# Single swaps in a nanobody against a DUF559 domain-containing protein

The target is a bacterial DUF559 domain-containing protein.

Target sequence, possibly one domain of the protein: MVSAEIILWSRLKNKQLKGLKFRRQYSIGNFVVDFYCPEFKLVIELDGMTHDNSENKDIKRQEFIESFGIKCLRFTNNNIYKELDKVLEFILNTLPPRPSATPPCKGGDK

Starting nanobody, numbered sequentially rather than by an antibody scheme: QVQLVESGGGLVQAGGSLRLSCAASGSIVSTNDMGWYRQAPGKQRELVAAISRRGVILYADSVKGRFTLSRDNAKNTVYLQMNSLKPEDTAVYYCNVNMSIRYWGQGTQVTVSS

Folding the sequences together gives this model.
């Protein structure tokens, strides 16, 4: 089975998702995050089933990352396997509007 | 100051229903991602349901079709309607807002007896 990380990357890479640039396996301090969008300071993490020790590390890791003003989203592997389009929609719908110079049917705003 | 107050937990028999509420300060509910998480003894805290700031809703597989997340912007409240409850749903349920920092409520206990 193809991993959820590979599946999600196949839809994020090359600015495929509404022109957003994502980086894979990006370092923040001592932690490597699954995906990072610099424009919106957005981290995306995929949650697998893990041991209790992993849960405590995940909480502290997430708090550390968020202390830099970075927003973190977490999705389950089953969200990716079974609801990938909805995951992509969720990602787009967590973002603020893009600034200025919009298509003709919208005025520019920040 | 972000404040989240959960309510609506309790003891219920299997097959029953509960409605959880999370009252939030200010206009937080209409402008941010909100979510419900749960943690049973000896298990990891897991996502139950989330709503993005612009209204896209995701559910955990284990609750899909039984639980419904909704929000009421006028009351600054998110709800979790939990139907067809099972003993496996027994946990402390936490409300969460994601504003580039996560804020958590105190949690409300849900206990489902067989």
């Amino acid at each position: 089975m193809v991993s959820a990380e590979i599946i999600l990357w196949s839809r994020l890479k090359n600015k495929q998702l509404k022109g957003l640039k994502f980086r894979r396996q990006y370092s923040i301090g001592n932690f490597v995050v699954d995906f990072y969008c610099p424009e919106f300071k957005l981290v995306i993490e995929l949650d697998g089933m893990t041991h209790d020790n992993s849960e405590n590390k995940d909480i502290k890791r997430q708090e550390f990352i968020e202390s830099f003003g970075i927003k973190c989203l977490r999705f389950t592997n089953n969200n990716i396997y079974k609801e990938l389009d909805k995951v992509l929609e969720f990602i787009l719908n967590t973002l603020p509007p893009r600034p200025s110079a919009t298509p003709p049917c919208k005025g520019g705003d920040k | 100051q972000v404040q989240l107050v959960e309510s609506g937990g309790g003891l219920v028999q299997a097959g029953g229903s509960l409605r959880l509420s999370c009252a939030a300060s200010g206009s937080i509910v209409s402008t941010n991602d909100m979510g419900w998480y749960r943690q049973a003894p000896g298990k990891q805290r897991e996502l139950v349901a989330a709503i993005s700031r612009r209204g896209v809703i995701l559910y955990a597989d284990s609750v899909k079709g039984r639980f419904t997340l909704s929000r009421d912007n006028a009351k600054n409240t998110v709800y979790l309607q939990m139907n067809s409850l099972k003993p496996e749903d027994t946990a402390v349920y936490y409300c969460n807002v994601n504003m580039s920092i996560r804020y958590w409520g105190q949690g409300t206990q849900v206990t489902v007896s067989s």

Every structure and outcome here is a computed prediction, not a laboratory measurement.

## S52Q

The starting nanobody is our first reference. Its S52, in CDR2, rests against F90 and N93 on a target helix, and this candidate puts glutamine there.

Predicted binding deteriorates sharply versus the reference. The candidate has no reliable pose, so its contacts cannot be read. Glutamine may simply be too long for the space beside the helix.

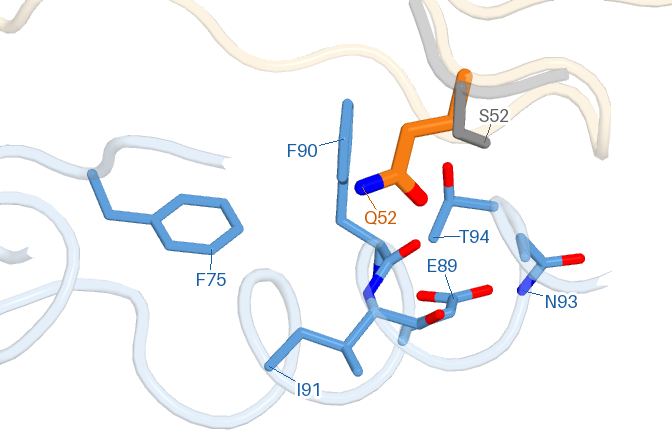
S52Q near target F90, N93 and T94, with the old side chain in gray, the new one in orange and target residues in blue. Dashes in these pictures mark polar contacts in a single prediction; the discussion ignores those that don't recur across predictions.

## S52R

The same serine, next to target F90 and N93, now becomes arginine.

This swap is classed as strongly affinity-reducing in the prediction, and the nanobody again cannot be placed with confidence. Glutamine and arginine differ in charge but both far outsize serine, which suggests limited room.

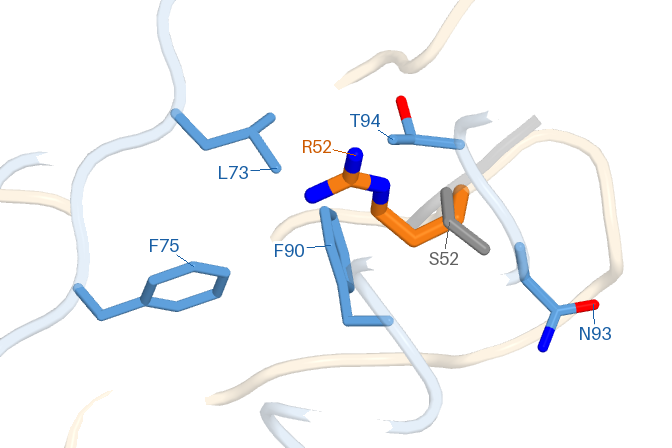
S52R with target F90, N93 and T94.

## R102Y

In CDR3, R102 forms a salt bridge and a backbone hydrogen bond with target E66, and also hydrogen-bonds to the backbone of target C72. Tyrosine takes its place.

Computed binding is improved, and R102Y becomes the reference. Y102 lies against target E63 and E66, while nanobody S52 gains a hydrogen bond to the target's N93 backbone. An exposed salt bridge often contributes little because water competes for both charges, so a broad ring covering this surface may be worth more.

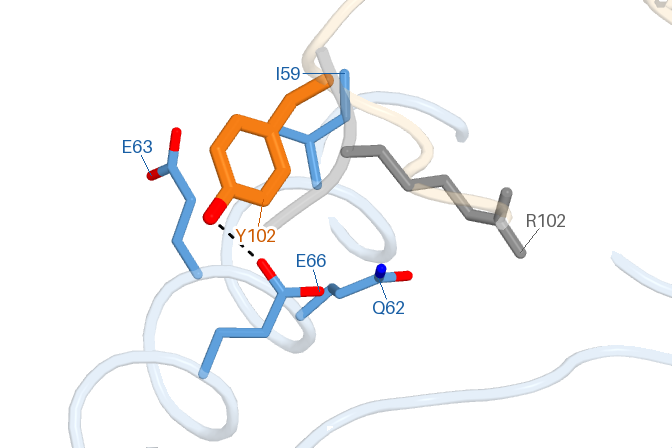
R102Y with target Q62, E63 and E66.

## L58N

L58, in CDR2, nestles against target F75, K86 and F90. The swap gives it a polar amide of similar size.

Under L58N, predicted affinity drops steeply, and no dependable pose emerges. Two phenylalanines and the hydrocarbon stem of a lysine make a greasy site, where asparagine would probably shed water without finding hydrogen-bond partners.

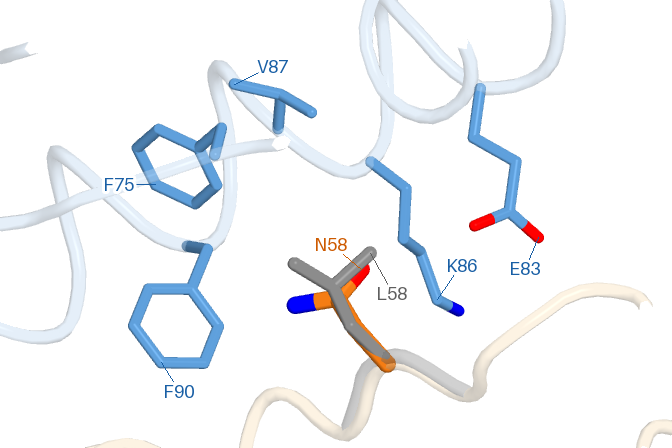
L58N with target F75, K86, V87 and F90.

## Y102H

The nanobody's Y102, lying against target E63 and E66, becomes histidine.

Modelled binding deteriorates versus the reference. H102 hydrogen-bonds to target Q62 and E66, and framework Q39 and R45 pick up polar contacts with target E55, but nanobody M99 loses touch with target F90. The new bonds apparently do not make up for a smaller, more polar ring and the lost packing.

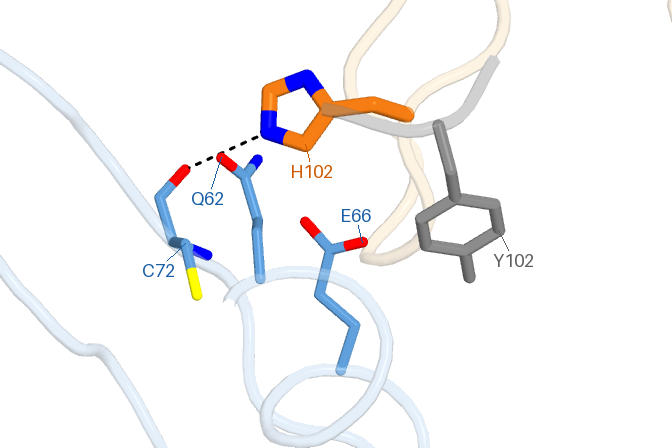
Y102H with target Q62, E66 and C72.

## D33P

D33, in CDR1, makes a salt bridge with target K71, hydrogen-bonds to T94 and touches F90. This candidate substitutes proline.

The prediction classes it as affinity-reducing. P33 sits against target L73, F90 and T94, but both polar links are gone. Aspartate probably earns its place by satisfying a lysine and a threonine together, which proline's hydrocarbon ring cannot do.

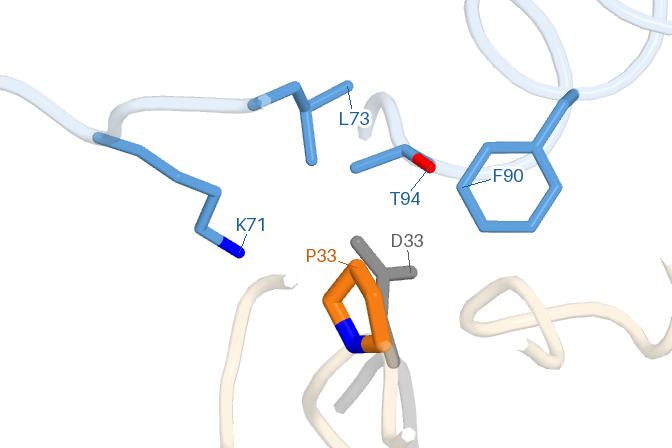
D33P with target K71, L73, F90 and T94.

## S100L

S100, in CDR3, only grazes target Q62. The swap introduces leucine.

Predicted binding is greatly weakened relative to the reference, and the pose is uncertain. So light a contact does not explain the loss. Serine may matter more for the shape of the loop than for what it touches.

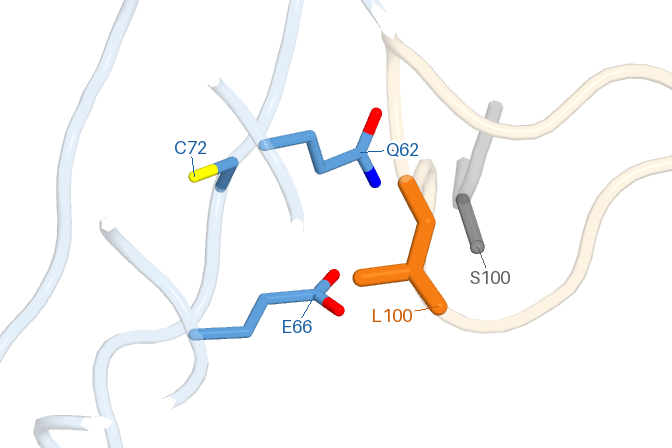
S100L with target Q62, E66 and C72.

## R54T

R54, in CDR2, reaches the end of a target helix. It hydrogen-bonds to the backbones of L92 and L95, and engages N93 through packing and hydrogen bonds, one of them between backbones. Here it becomes threonine.

With R54T, computed affinity falls a long way, leaving no trustworthy pose. Helix ends expose carbonyl oxygens that suit a long, positively charged hydrogen-bond donor. Threonine likely lacks the reach, and its branched side chain may also strain the loop.

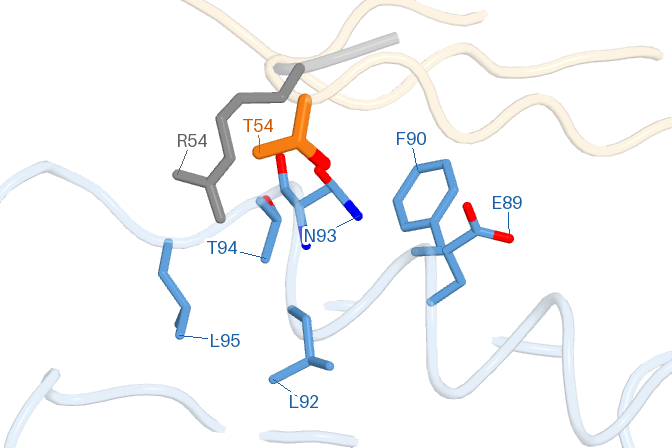
R54T with target L92, N93, T94 and L95.

## S100P

Nanobody S100, with its glancing contact to target Q62, is now changed to proline.

Binding is predicted to deteriorate versus the reference. P100 meets target K71, nanobody N98 bonds to the target's C72 backbone, and nanobody I101 reaches target E66. Meanwhile, in CDR2, S52 and R54 lose bonds to the target's N93 backbone and R53 leaves target P96. Reshaping CDR3 may shift the whole nanobody at CDR2's expense. Both replacements at position 100 fit a preference for a small, flexible, polar residue.

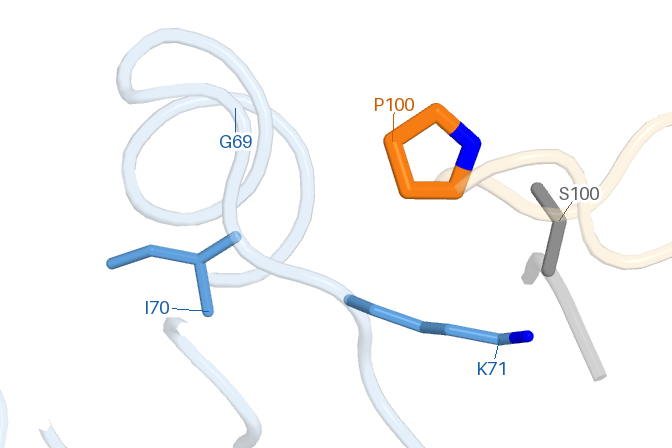
S100P with target G69, I70 and K71.

## I101T

I101, in CDR3, leans on I59 and Q62 of a target helix. Threonine keeps its branched shape but is smaller and polar.

The computed classification is strongly affinity-reducing, with no settled pose. The likeliest cost is the loss of nonpolar bulk against target I59.

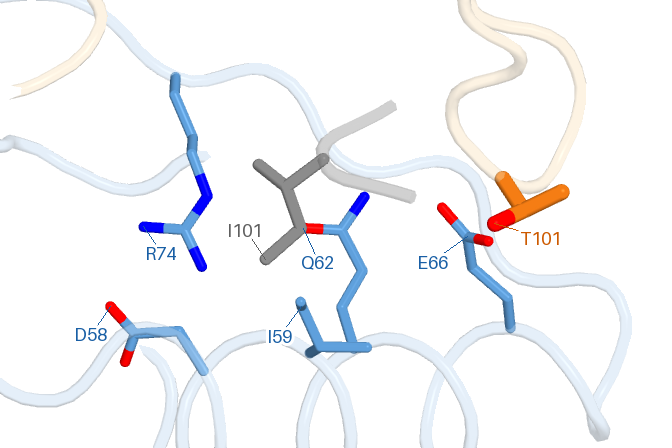
I101T with target I59, Q62 and E66.

## A50E

A50, at the start of CDR2, touches target F90. The candidate replaces its methyl group with a longer, acidic side chain.

Predicted binding is improved, making A50E+R102Y the reference. E50 still contacts target F90 and shows no salt bridge. Around it, CDR2 resettles: S52 trades its bond to the target's N93 backbone for one to the side chain, R53 bonds to that backbone, and the I57 backbone bonds to target K86. R53 loses its packing on target T94, and R54 its backbone bond with N93.

Glutamate's own contact does not explain the gain. Its longer stem may fill space and seat the loop better.

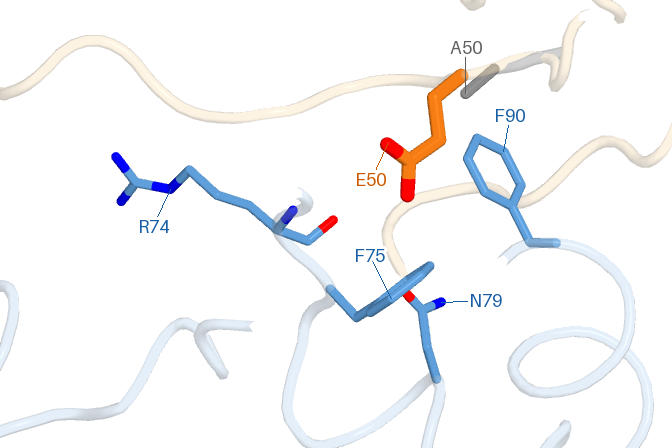
A50E with target R74, F75, N79 and F90.

## Y59N

Y59, in CDR2, hydrogen-bonds to target N79 through its backbone. Its side chain is swapped for asparagine's.

Under Y59N, expected affinity goes down. The backbone bond survives and nanobody Y102 gains contact with target Q62, so the contacts leave the decline unexplained. The tyrosine ring may support the nanobody's own structure.

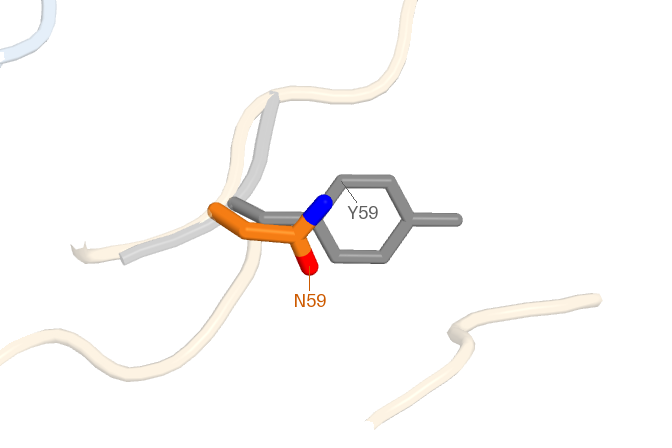
Y59N, with no target residue close enough to be drawn.

## D33P with A50E present

Proline is tried at position 33 again, in the current reference. Here D33 pairs with target K71, hydrogen-bonds to T94 and rests against F90 and T94.

Modelled binding deteriorates severely, this time without a credible pose. Losing in both backgrounds supports the value of aspartate's polar links, though proline's backbone constraint could also contribute.

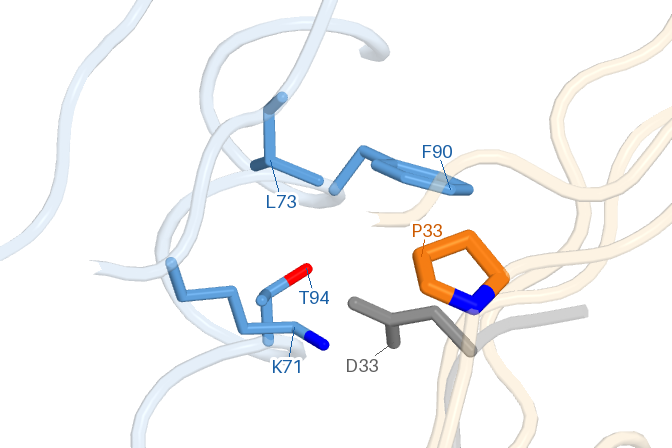
D33P with target K71, L73, F90 and T94.

## G55V

G55, in CDR2, has no consistent contact with the target. This swap puts valine there.

It is predicted to be strongly affinity-reducing, and the complex has no well-defined pose. No lost contact accounts for this. Glycine can adopt backbone angles that valine tolerates poorly, so it probably permits the turn that positions its neighbors.

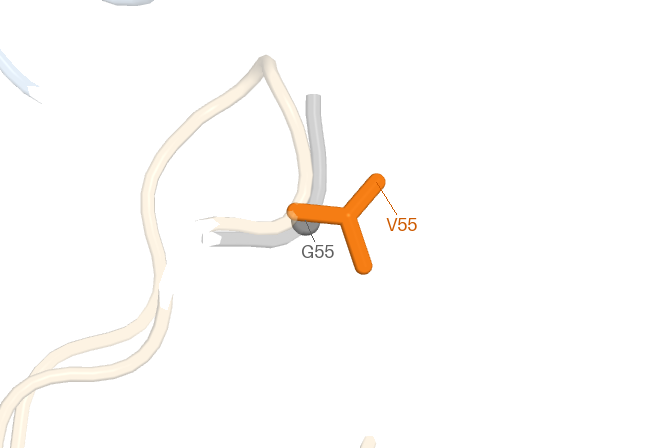
G55V, with no target residue near enough to be shown.

## R53K

R53, in CDR2, hydrogen-bonds to the backbones of target N93 and L95 and touches P96. Lysine keeps the positive charge with a smaller tip.

Computed binding is improved, so A50E+R53K+R102Y becomes the reference. K53 retains the bond to the target's L95 backbone and lies along T94, giving up the N93 and P96 contacts. The slimmer side chain may fit the helix end more comfortably, although the contacts alone do not make the advantage obvious.

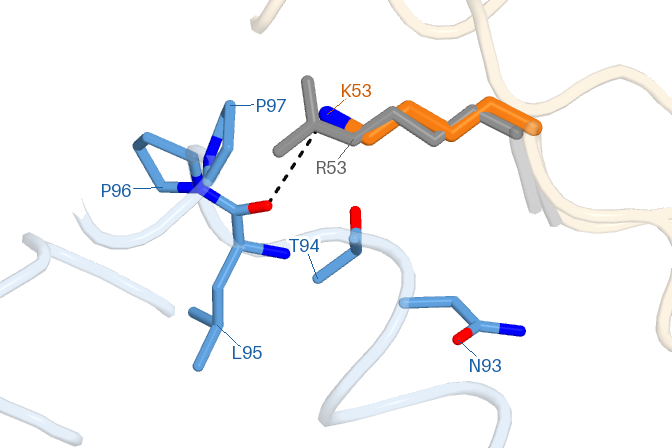
R53K with target N93, T94, L95 and P96.

## S52A

Nanobody S52 now sits against target F90 and N93 and hydrogen-bonds to N93. Alanine removes just its hydroxyl.

With S52A, predicted affinity goes down. A52 keeps the packing but loses the hydrogen bond. Nanobody K53 and R54 gain bonds to the target backbone, while D33, V56 and L58 lose contact with target F90, K86 and N79, respectively. Taken with glutamine and arginine, this suggests that position 52 needs both small size and a hydrogen-bonding group.

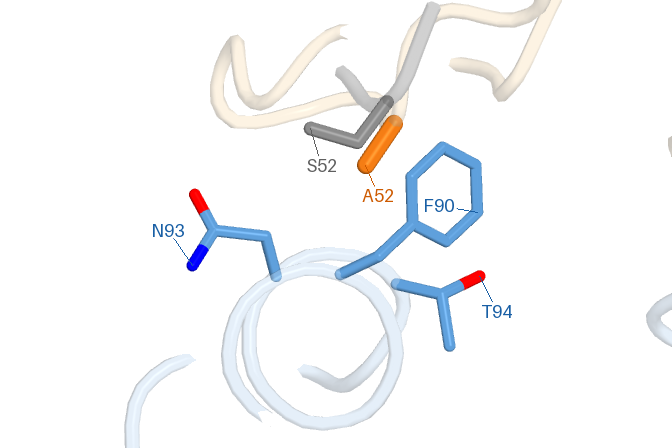
S52A with target F90, N93 and T94.

## Y102R

In the reference, Y102 lies against target Q62 and R74, with its backbone hydrogen-bonded to E66. This candidate restores the original arginine.

Predicted binding deteriorates sharply versus the reference. R102 bonds only to the target's C72 backbone, without regaining the E66 salt bridge, and nanobody E50 loses a contact with target F75. Arginine's charge may be unwelcome near target R74. Tyrosine's lead over both arginine and histidine points to a site that prefers a large, neutral ring.

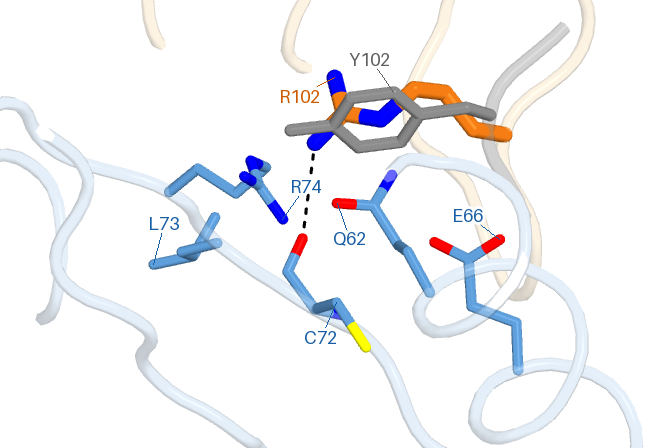
Y102R with target Q62, E66, C72 and R74.

## The resulting design

The best design overall is A50E+R53K+R102Y. Its predicted binding is far better than that of the starting nanobody, and its interface is modelled with confidence.

Final sequence: QVQLVESGGGLVQAGGSLRLSCAASGSIVSTNDMGWYRQAPGKQRELVAEISKRGVILYADSVKGRFTLSRDNAKNTVYLQMNSLKPEDTAVYYCNVNMSIYYWGQGTQVTVSS

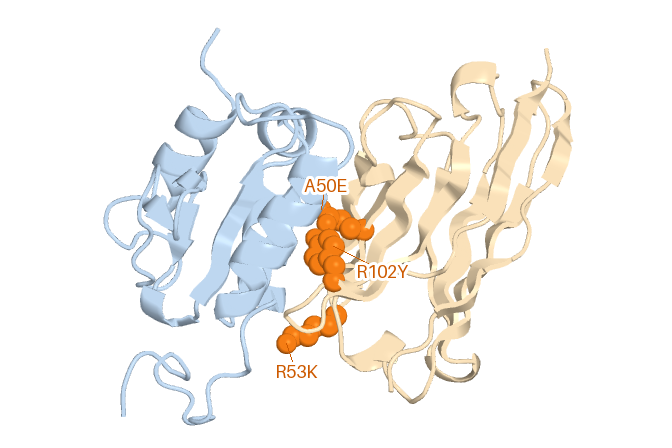
The whole final complex, with the target in pale blue, the nanobody in pale orange and the side chains that differ from the start as orange spheres.

## What this target wants from a binder

The predictions favor close packing around target F90, which nanobody D33, E50, S52, V56 and L58 all touch. Position 58 does best with nonpolar leucine, covering target F75, V87 and F90. Position 50 prefers glutamate to alanine, and position 52 favors a small hydroxyl-bearing residue that can bond to target N93.

Around that core, the predictions favor aspartate at 33 for target K71 and T94, and long basic side chains at the helix end, with lysine at 53 and arginine at 54. In CDR3 they favor nonpolar isoleucine at 101 and tyrosine at 102, facing the target surface around Q62, E66 and R74. Salt bridges from nanobody D61 and K64 to target K82 and E83 also appear, but no swap tests them.

The changes to avoid, by these predictions, are added bulk or a lost hydroxyl at 52, polar replacements at 58 or 101, proline at 33, threonine at 54, and arginine or histidine at 102. They also favor keeping nanobody G55, Y59 and S100, whose side chains touch little of the target but may hold the binding loops in shape.